Side-chain replacements in a helical minibinder against BLOC-1 subunit 7

A phenylalanine flanked by acidic residues marked one end of the binding site on biogenesis of lysosome-related organelles complex 1 (BLOC-1) subunit 7 from Adiantum capillus-veneris. All structures and outcomes described here came from a structural model and remain unverified predictions.

Target sequence: MESTERAVEAEGTQTDHSEHDNLDDVLFQRLEDVLMQIWQQLHGANADDNDTLCACIVNCTQSVKDMLQDVQLNAVDVQVAEMQQQINALSREIVSFKSQLKRLNAIVVRLGNIASRNFRL

Starting binder, 91 residues: MKTEEILDAFEEALEEFEEAFDDDDDGDFAETILAAIKFLLELLEEFLYYIKSSNDDGIPIVVEMFRSLPFTFKKFLKKFRERRKKKKKKK

Predicted starting complex, target first:
């Protein structure tokens, strides 16, 4: 949880590429570790019987499913942070538009006052 | 399913996996890793199905092929990491 928040805060600067590279290296290392565990299990489980092989493959499959879930959760966190940045940018544009509308309304009122003076309405 | 058919399917699956990595220019790194993990999961599930349904004819040969699977994926992941580093330096 804290690492995700730190990654989002670092993303707000121009160091996003460096932080993305560090995350890439962490994900690669985790993948290599899981692949090595799978290799060790497959080599240790000689083809003595099919039941032992099936149990080994089920364990390997579960390890891959756990890794998939971890990577999917990280990808969702990144998407949420990007969407939050888009929402914040739109909110700033709305505030700017509201300010521009207030200025335009003041100009219209002023023009109306000038017109009333010239035509004694 | 005969041993030769399973070996051919394994080689075709590896070619498709390698093409996916070669075609990824600057795609999202996490999405590329997710695709590789999903592909590995599909291969493991097909292997499980083969062992459960086979008559013992080619199981030792197929087991040896699947023992090489983690090294094959590690090689492709190393290629992908190096390719991304080169593109970032070029840019």
């Amino acid at each position: 949880m804290e690492s995700t928040e730190r990654a989002v805060e670092a993303e707000g600067t121009q160091t996003d590429h460096s932080e993305h590279d560090n995350l890439d290296d962490v994900l690669f290392q985790r993948l290599e570790d899981v692949l090595m565990q799978i290799w060790q299990q497959l080599h240790g489980a000689n083809a003595d019987d099919n039941d032992t092989l099936c149990a080994c493959i089920v364990n390997c499959t579960q390890s891959v499913k756990d890794m998939l879930q971890d990577v999917q959760l990280n990808a969702v966190d990144v998407q949420v942070a990007e969407m939050q940045q888009q929402i914040n940018a739109l909110s700033r544009e709305i505030v700017s538009f509201k300010s521009q509308l207030k200025r335009l309304n003041a100009i219209v009122v002023r023009l109306g006052n000038i017109a009333s003076r010239n035509f004694r309405l | 399913m005969k041993t030769e058919e399973i070996l051919d399917a394994f080689e075709e699956a590896l070619e498709e996996f390698e093409e996916a990595f070669d075609d990824d220019d600057d795609g999202d790194f996490a999405e590329t890793i997710l695709a590789a993990i999903k592909f590995l999961l599909e291969l493991l599930e097909e292997f499980l199905y083969y062992i459960k349904s086979s008559n013992d004819d080619g199981i030792p040969i197929v087991v040896e092929m699947f023992r090489s699977l983690p090294f094959t994926f590690k090689k492709f992941l190393k290629k992908f990491r190096e390719r991304r580093k080169k593109k970032k330096k070029k840019k």

That phenylalanine, target F28, was contacted by the binder's second and third helices. The second helix continued along a largely nonpolar strip from target V71 to C54, while the third lay against target L35, W39 and L42. Each variant was made from, and compared with, the best design so far, termed the reference.

The first variant combined D56S/K74R. Binder D56, in a loop, had grazed target N50, and K74, in the third helix, had grazed target L35 and M36. The pair scored level with the reference and was not kept. The serine made no steady contact, the arginine only brushed target E32 and L35, and binder P70 lost target I38. Neither new side chain appeared to gain a firm partner.

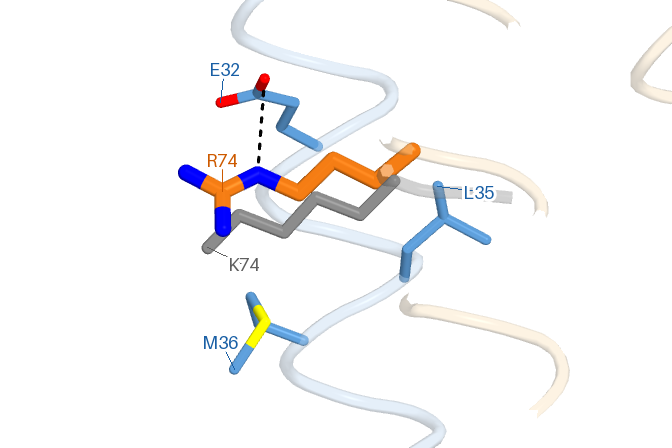
K74R near target E32, L35 and M36, with the old side chain in gray, the new one in orange and target residues in blue. Here and below, any dashes link polar atoms that lie close in one sampled model; only those that persist from model to model count as bonds in the text.

F29Y/I37R changed the second helix, where F29 had packed against target D24, L27 and F28, and I37 against target M67, L68 and V71. The variant scored below the reference and could not be placed reliably on the target. A charge among nonpolar residues was a plausible cause, but the two replacements were not separated here.

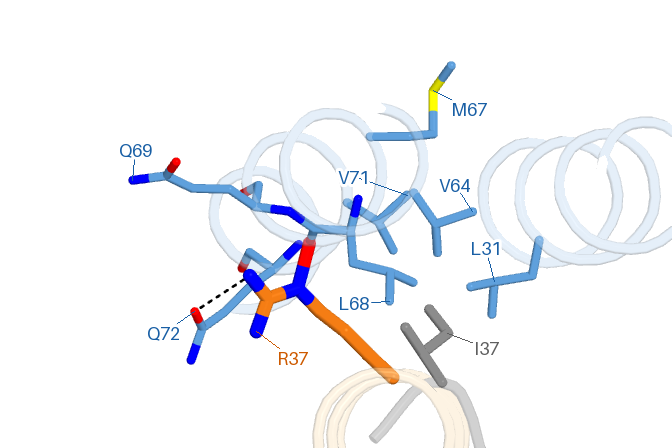
I37R with target L31, V64, M67, L68 and V71.

K88N replaced a lysine near the binder's C-terminus that formed a salt bridge with target D21. The modelled interaction was essentially unchanged, and the lysine stayed. The asparagine hydrogen-bonded to the same aspartate, suggesting that a neutral polar partner sufficed at this edge.

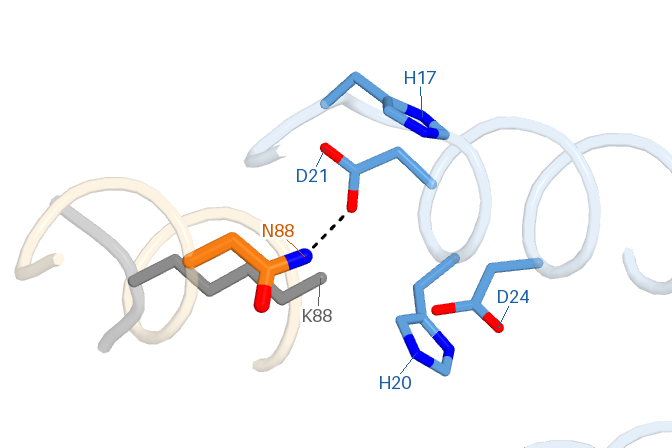
K88N beside target H17, D21 and D24.

K74R was next made alone, at the lysine that lightly touched target L35 and M36. The modelled interaction became stronger, and this variant became the reference. The arginine formed a salt bridge with target E32, probably helped by its long reach and broad guanidinium group. That bridge had been absent when D56S accompanied it, for reasons the contacts did not reveal.

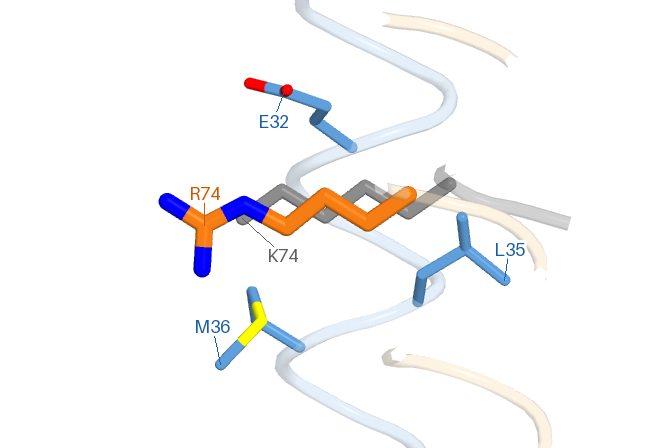
K74R with target E32, L35 and M36.

I37L exchanged the second-helix isoleucine, now resting on target M67 and L68, for its isomer. It scored above the reference and was carried forward. The leucine kept those contacts and added target L31 and V64, although binder L44 lost V64. Leucine branches farther from the backbone, which may have let it fill the space between the target helices better.

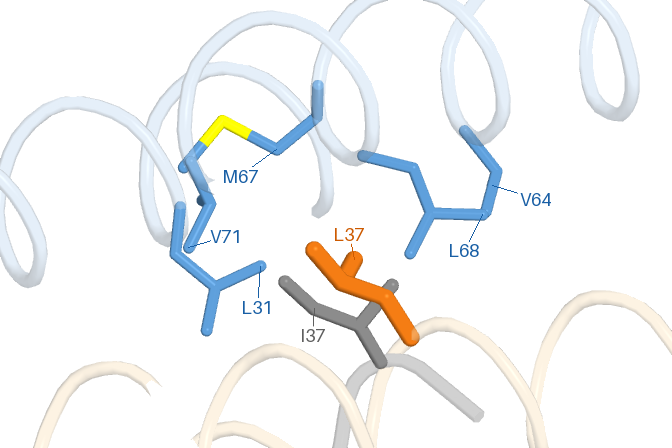
I37L among target L31, V64, M67 and L68.

F29Y on its own added a hydroxyl to the binder ring lying against target D24, L27 and F28. The modelled interaction weakened. The tyrosine retained D24 and F28 but lost L27, and binder L37 lost target V64, so the hydroxyl may have displaced the ring. The pose survived, which implicated I37R in the earlier loss of a reliable pose.

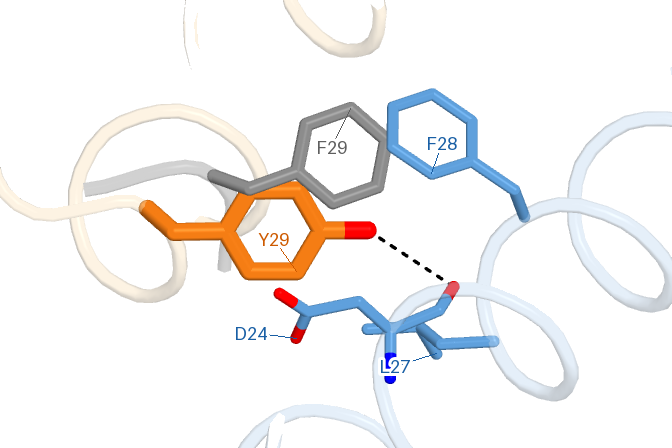
F29Y against target D24, L27 and F28.

L77P replaced a third-helix leucine that packed on target F28 and L31. This variant scored far below the reference, with no dependable binding pose. Proline lacks a backbone amide hydrogen and probably distorted the helix where it crossed F28.

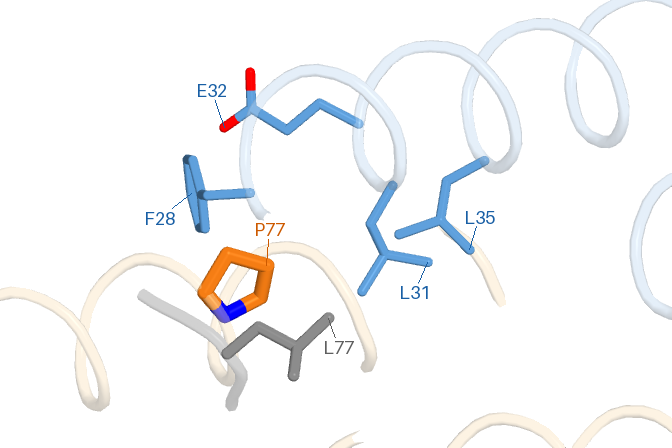
L77P laid onto the reference pose, near target F28, L31 and E32.

L44A shortened a second-helix residue in contact with target I57 and C60. The modelled interaction became much weaker, and the model no longer settled on a pose. Alanine suits a helix, so the likelier cause was a cavity in the middle of the nonpolar interface.

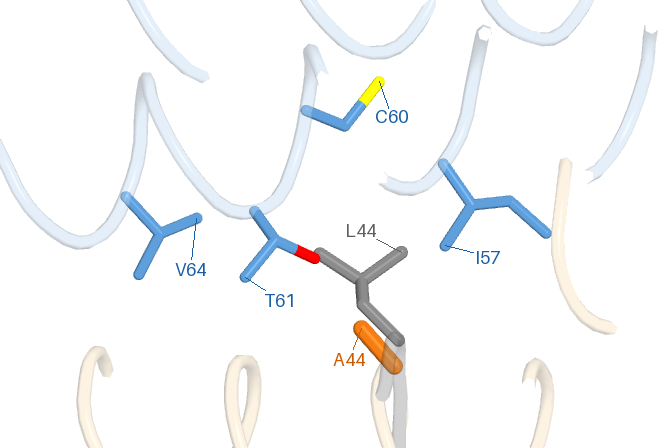
L44A with target I57, C60, T61 and V64.

E45Q removed the charge from a second-helix glutamate that only skimmed target K65. The result matched the reference, which was retained. The glutamine touched K65 just as lightly, suggesting that the opposite charges had contributed little.

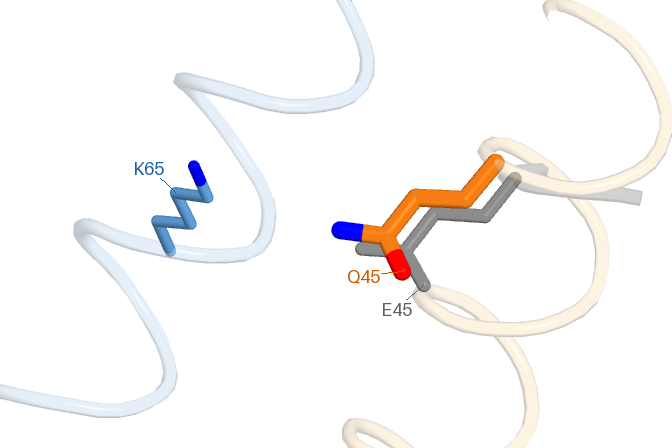
E45Q beside target K65.

F29R put a positive charge in place of the binder ring contacting target D24, L27 and F28. It scored far below the reference and yielded no credible pose. Although D24 offered a possible salt bridge, this result and F29Y both suggested that nonpolar packing on L27 and F28 mattered more.

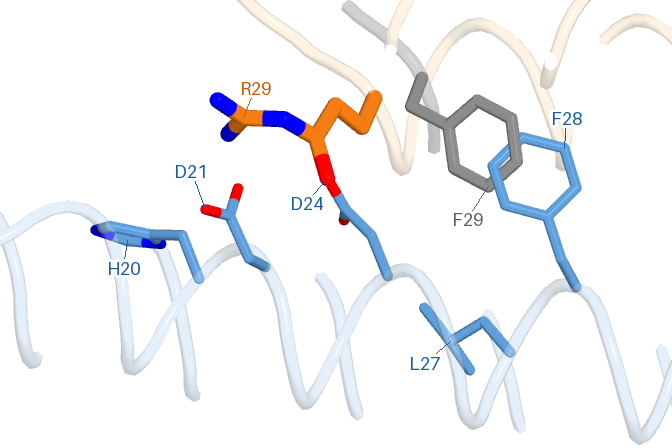
F29R near target D21, D24, L27 and F28.

L41Y introduced an aromatic ring where a second-helix leucine had packed on target T61, V64 and K65. A weaker modelled interaction followed. The tyrosine held only T61, probably because its rigid ring could not settle into the space the leucine had occupied.

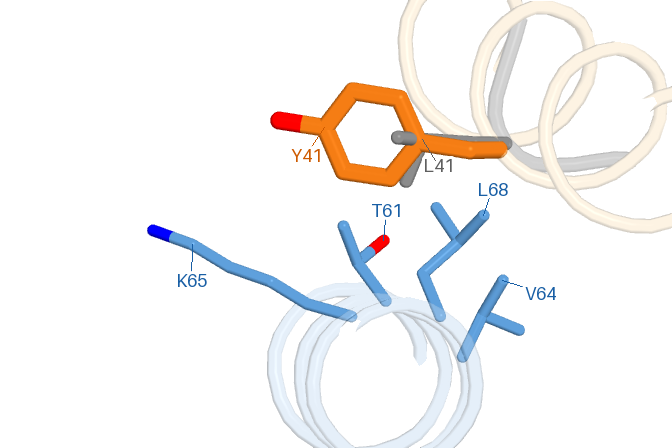
L41Y with target T61, V64, K65 and L68.

R74E reversed the charge of the binder arginine paired with target E32. The modelled interaction weakened sharply, and the pose became uncertain. The glutamate could not form that salt bridge and presumably repelled E32, consistent with a preference for positive charge here.

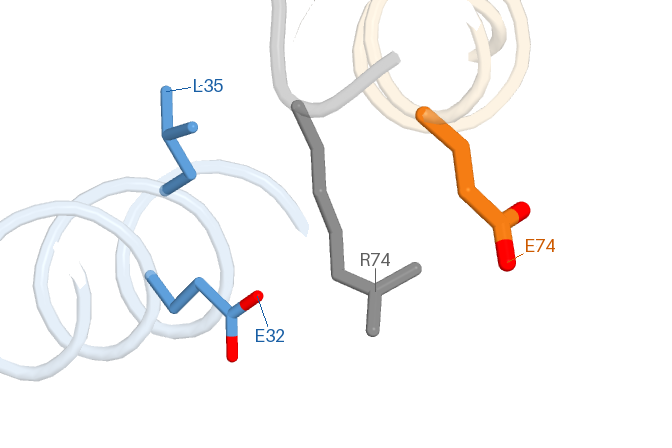
R74E laid onto the reference pose, near target E32 and L35.

L40Q placed an amide at a second-helix position that packed on target V64. The variant fell far below the reference and had no reliable placement. Glutamine is similar in size to leucine, so the likely cost was burying a polar group without hydrogen-bond partners.

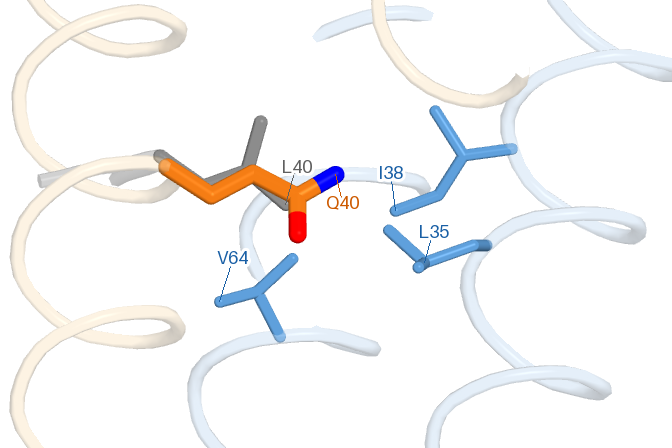
L40Q among target L35, I38 and V64.

L41M/R67S altered both contacting helices. Binder L41 had packed on target T61, V64 and K65, while R67 had touched target L42 and H43 and hydrogen-bonded to the backbone of L42 and A45. The pair scored about the same as the reference and was not adopted. The methionine traded V64 for L68, perhaps adapting more readily than tyrosine had, and the serine only brushed target W39, L42 and H43. Either both replacements were tolerated or their effects cancelled.

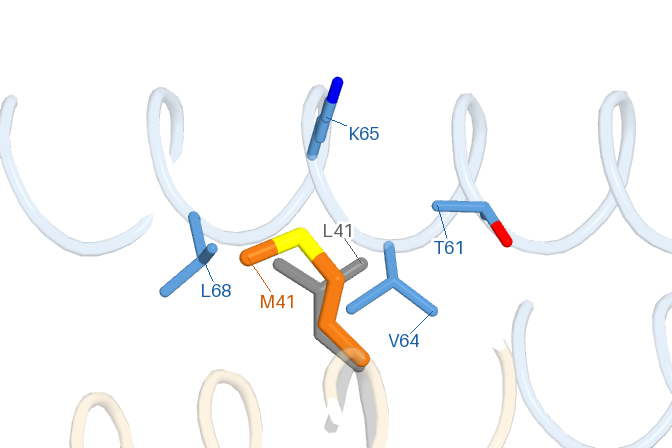
L41M with target T61, V64, K65 and L68.

A30M/L48G enlarged one second-helix residue and stripped the side chain from another. A30 had scarcely reached target V71, whereas L48 had packed on target C54, I57 and V58. Together they weakened the modelled interaction. The methionine reached target L27, V71, N74 and A75, but the glycine barely met I57. Binder L37 exchanged target V64 for V71, and L44 regained V64. Lost packing and helix stability at position 48 may have outweighed the new contacts, although neither replacement was tested alone.

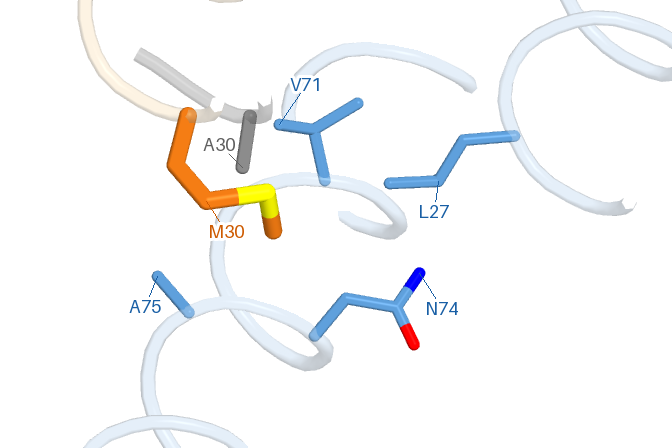
A30M near target L27, V71, N74 and A75.

L77R introduced a charge at the third-helix leucine lying on target F28 and L31. It scored above the reference and took its place. The arginine still packed on F28, formed salt bridges with target D25 and E32, and hydrogen-bonded to target Q29 and the D25 backbone. The pose shifted: binder L44 and F66 gained target I38, V63 moved from target L53 to L42, and I33 and L37 lost target L31. Position 77 apparently bordered nonpolar and acidic surfaces, both of which a long side chain with a polar tip could use.

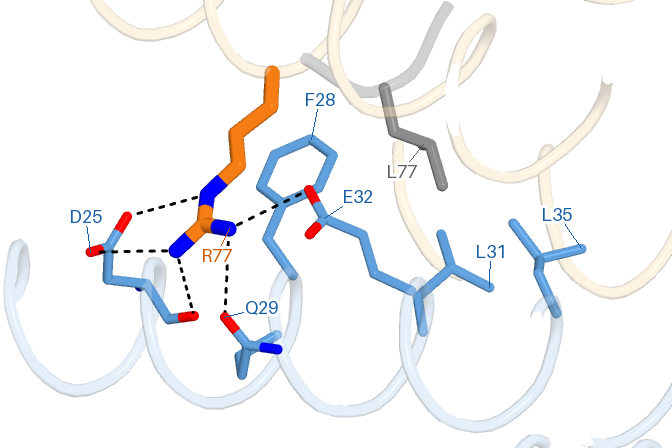
L77R with target D25, F28, Q29 and E32.

D56Q/R77Y changed the loop aspartate, now hydrogen-bonded to target N50, and the new arginine contacting target D25, F28, Q29 and E32. The modelled interaction grew stronger again, and both replacements were kept. The glutamine preserved the bond to N50. The tyrosine gave up Q29 and the salt bridges but packed on F28 and hydrogen-bonded to D25 and its backbone. Binder F21 gained target F28, I51 gained target I57, and L44 lost target T61, while I33 traded target F28 and V71 for L31. Aromatic packing around F28 may have helped, but the gain could not be assigned to either replacement.

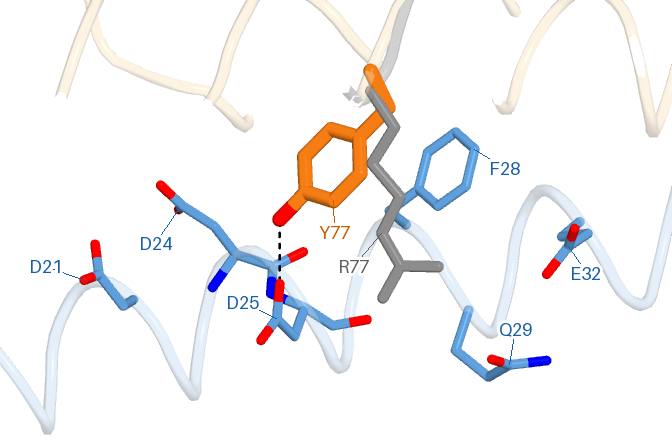
R77Y with target D25, F28, Q29 and E32.

F73Q replaced a third-helix ring that packed on target F28, L31 and L35. The variant scored far below the reference, and no trustworthy pose emerged. A smaller, polar side chain probably left this hydrophobic patch poorly covered.

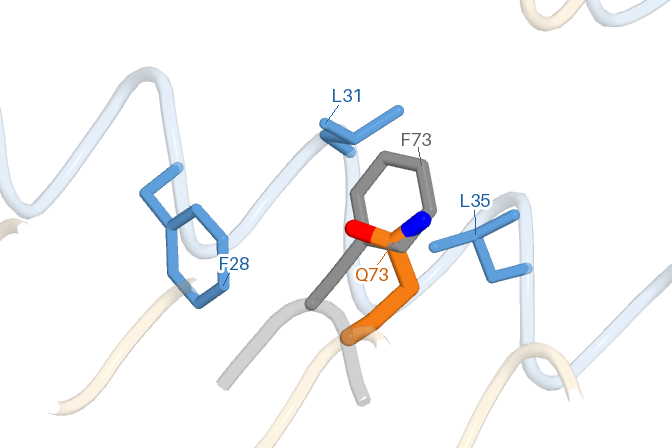
F73Q laid onto the reference pose, near target F28, L31 and L35.

The best design overall was the D56Q/R77Y variant, which differed from the start by I37L/D56Q/K74R/L77Y. It scored far above the starting binder, and its interface was predicted with confidence.

Final sequence: MKTEEILDAFEEALEEFEEAFDDDDDGDFAETILAALKFLLELLEEFLYYIKSSNQDGIPIVVEMFRSLPFTFRKFYKKFRERRKKKKKKK

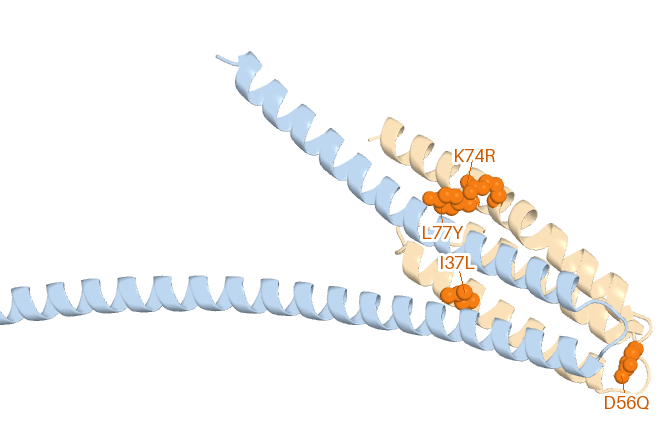
The final complex, with the target in pale blue, the binder in pale orange and side chains that differ from the start as orange spheres.

Against this target, the predictions favored a continuous nonpolar core. Phenylalanines at binder positions 29 and 73 covered target L27, F28, L31 and L35, and leucines at 37, 40, 41 and 44 covered the strip around target I57, V64, M67 and L68. Leucine at 48 probably contributed as well. At the acidic rim, they favored arginine at binder position 74, opposite target E32, and a side chain at 77 able both to pack on target F28 and to bond with D25, as arginine and tyrosine did. Binder positions 45 and 88 tolerated neutral amides.

The predictions argued against polar groups at binder positions 29, 40 and 73, and probably a charge at 37. They also disfavored shortening the side chain at 44, tyrosine at 41, a negative charge facing target E32, and proline where the binder's third helix crossed target F28.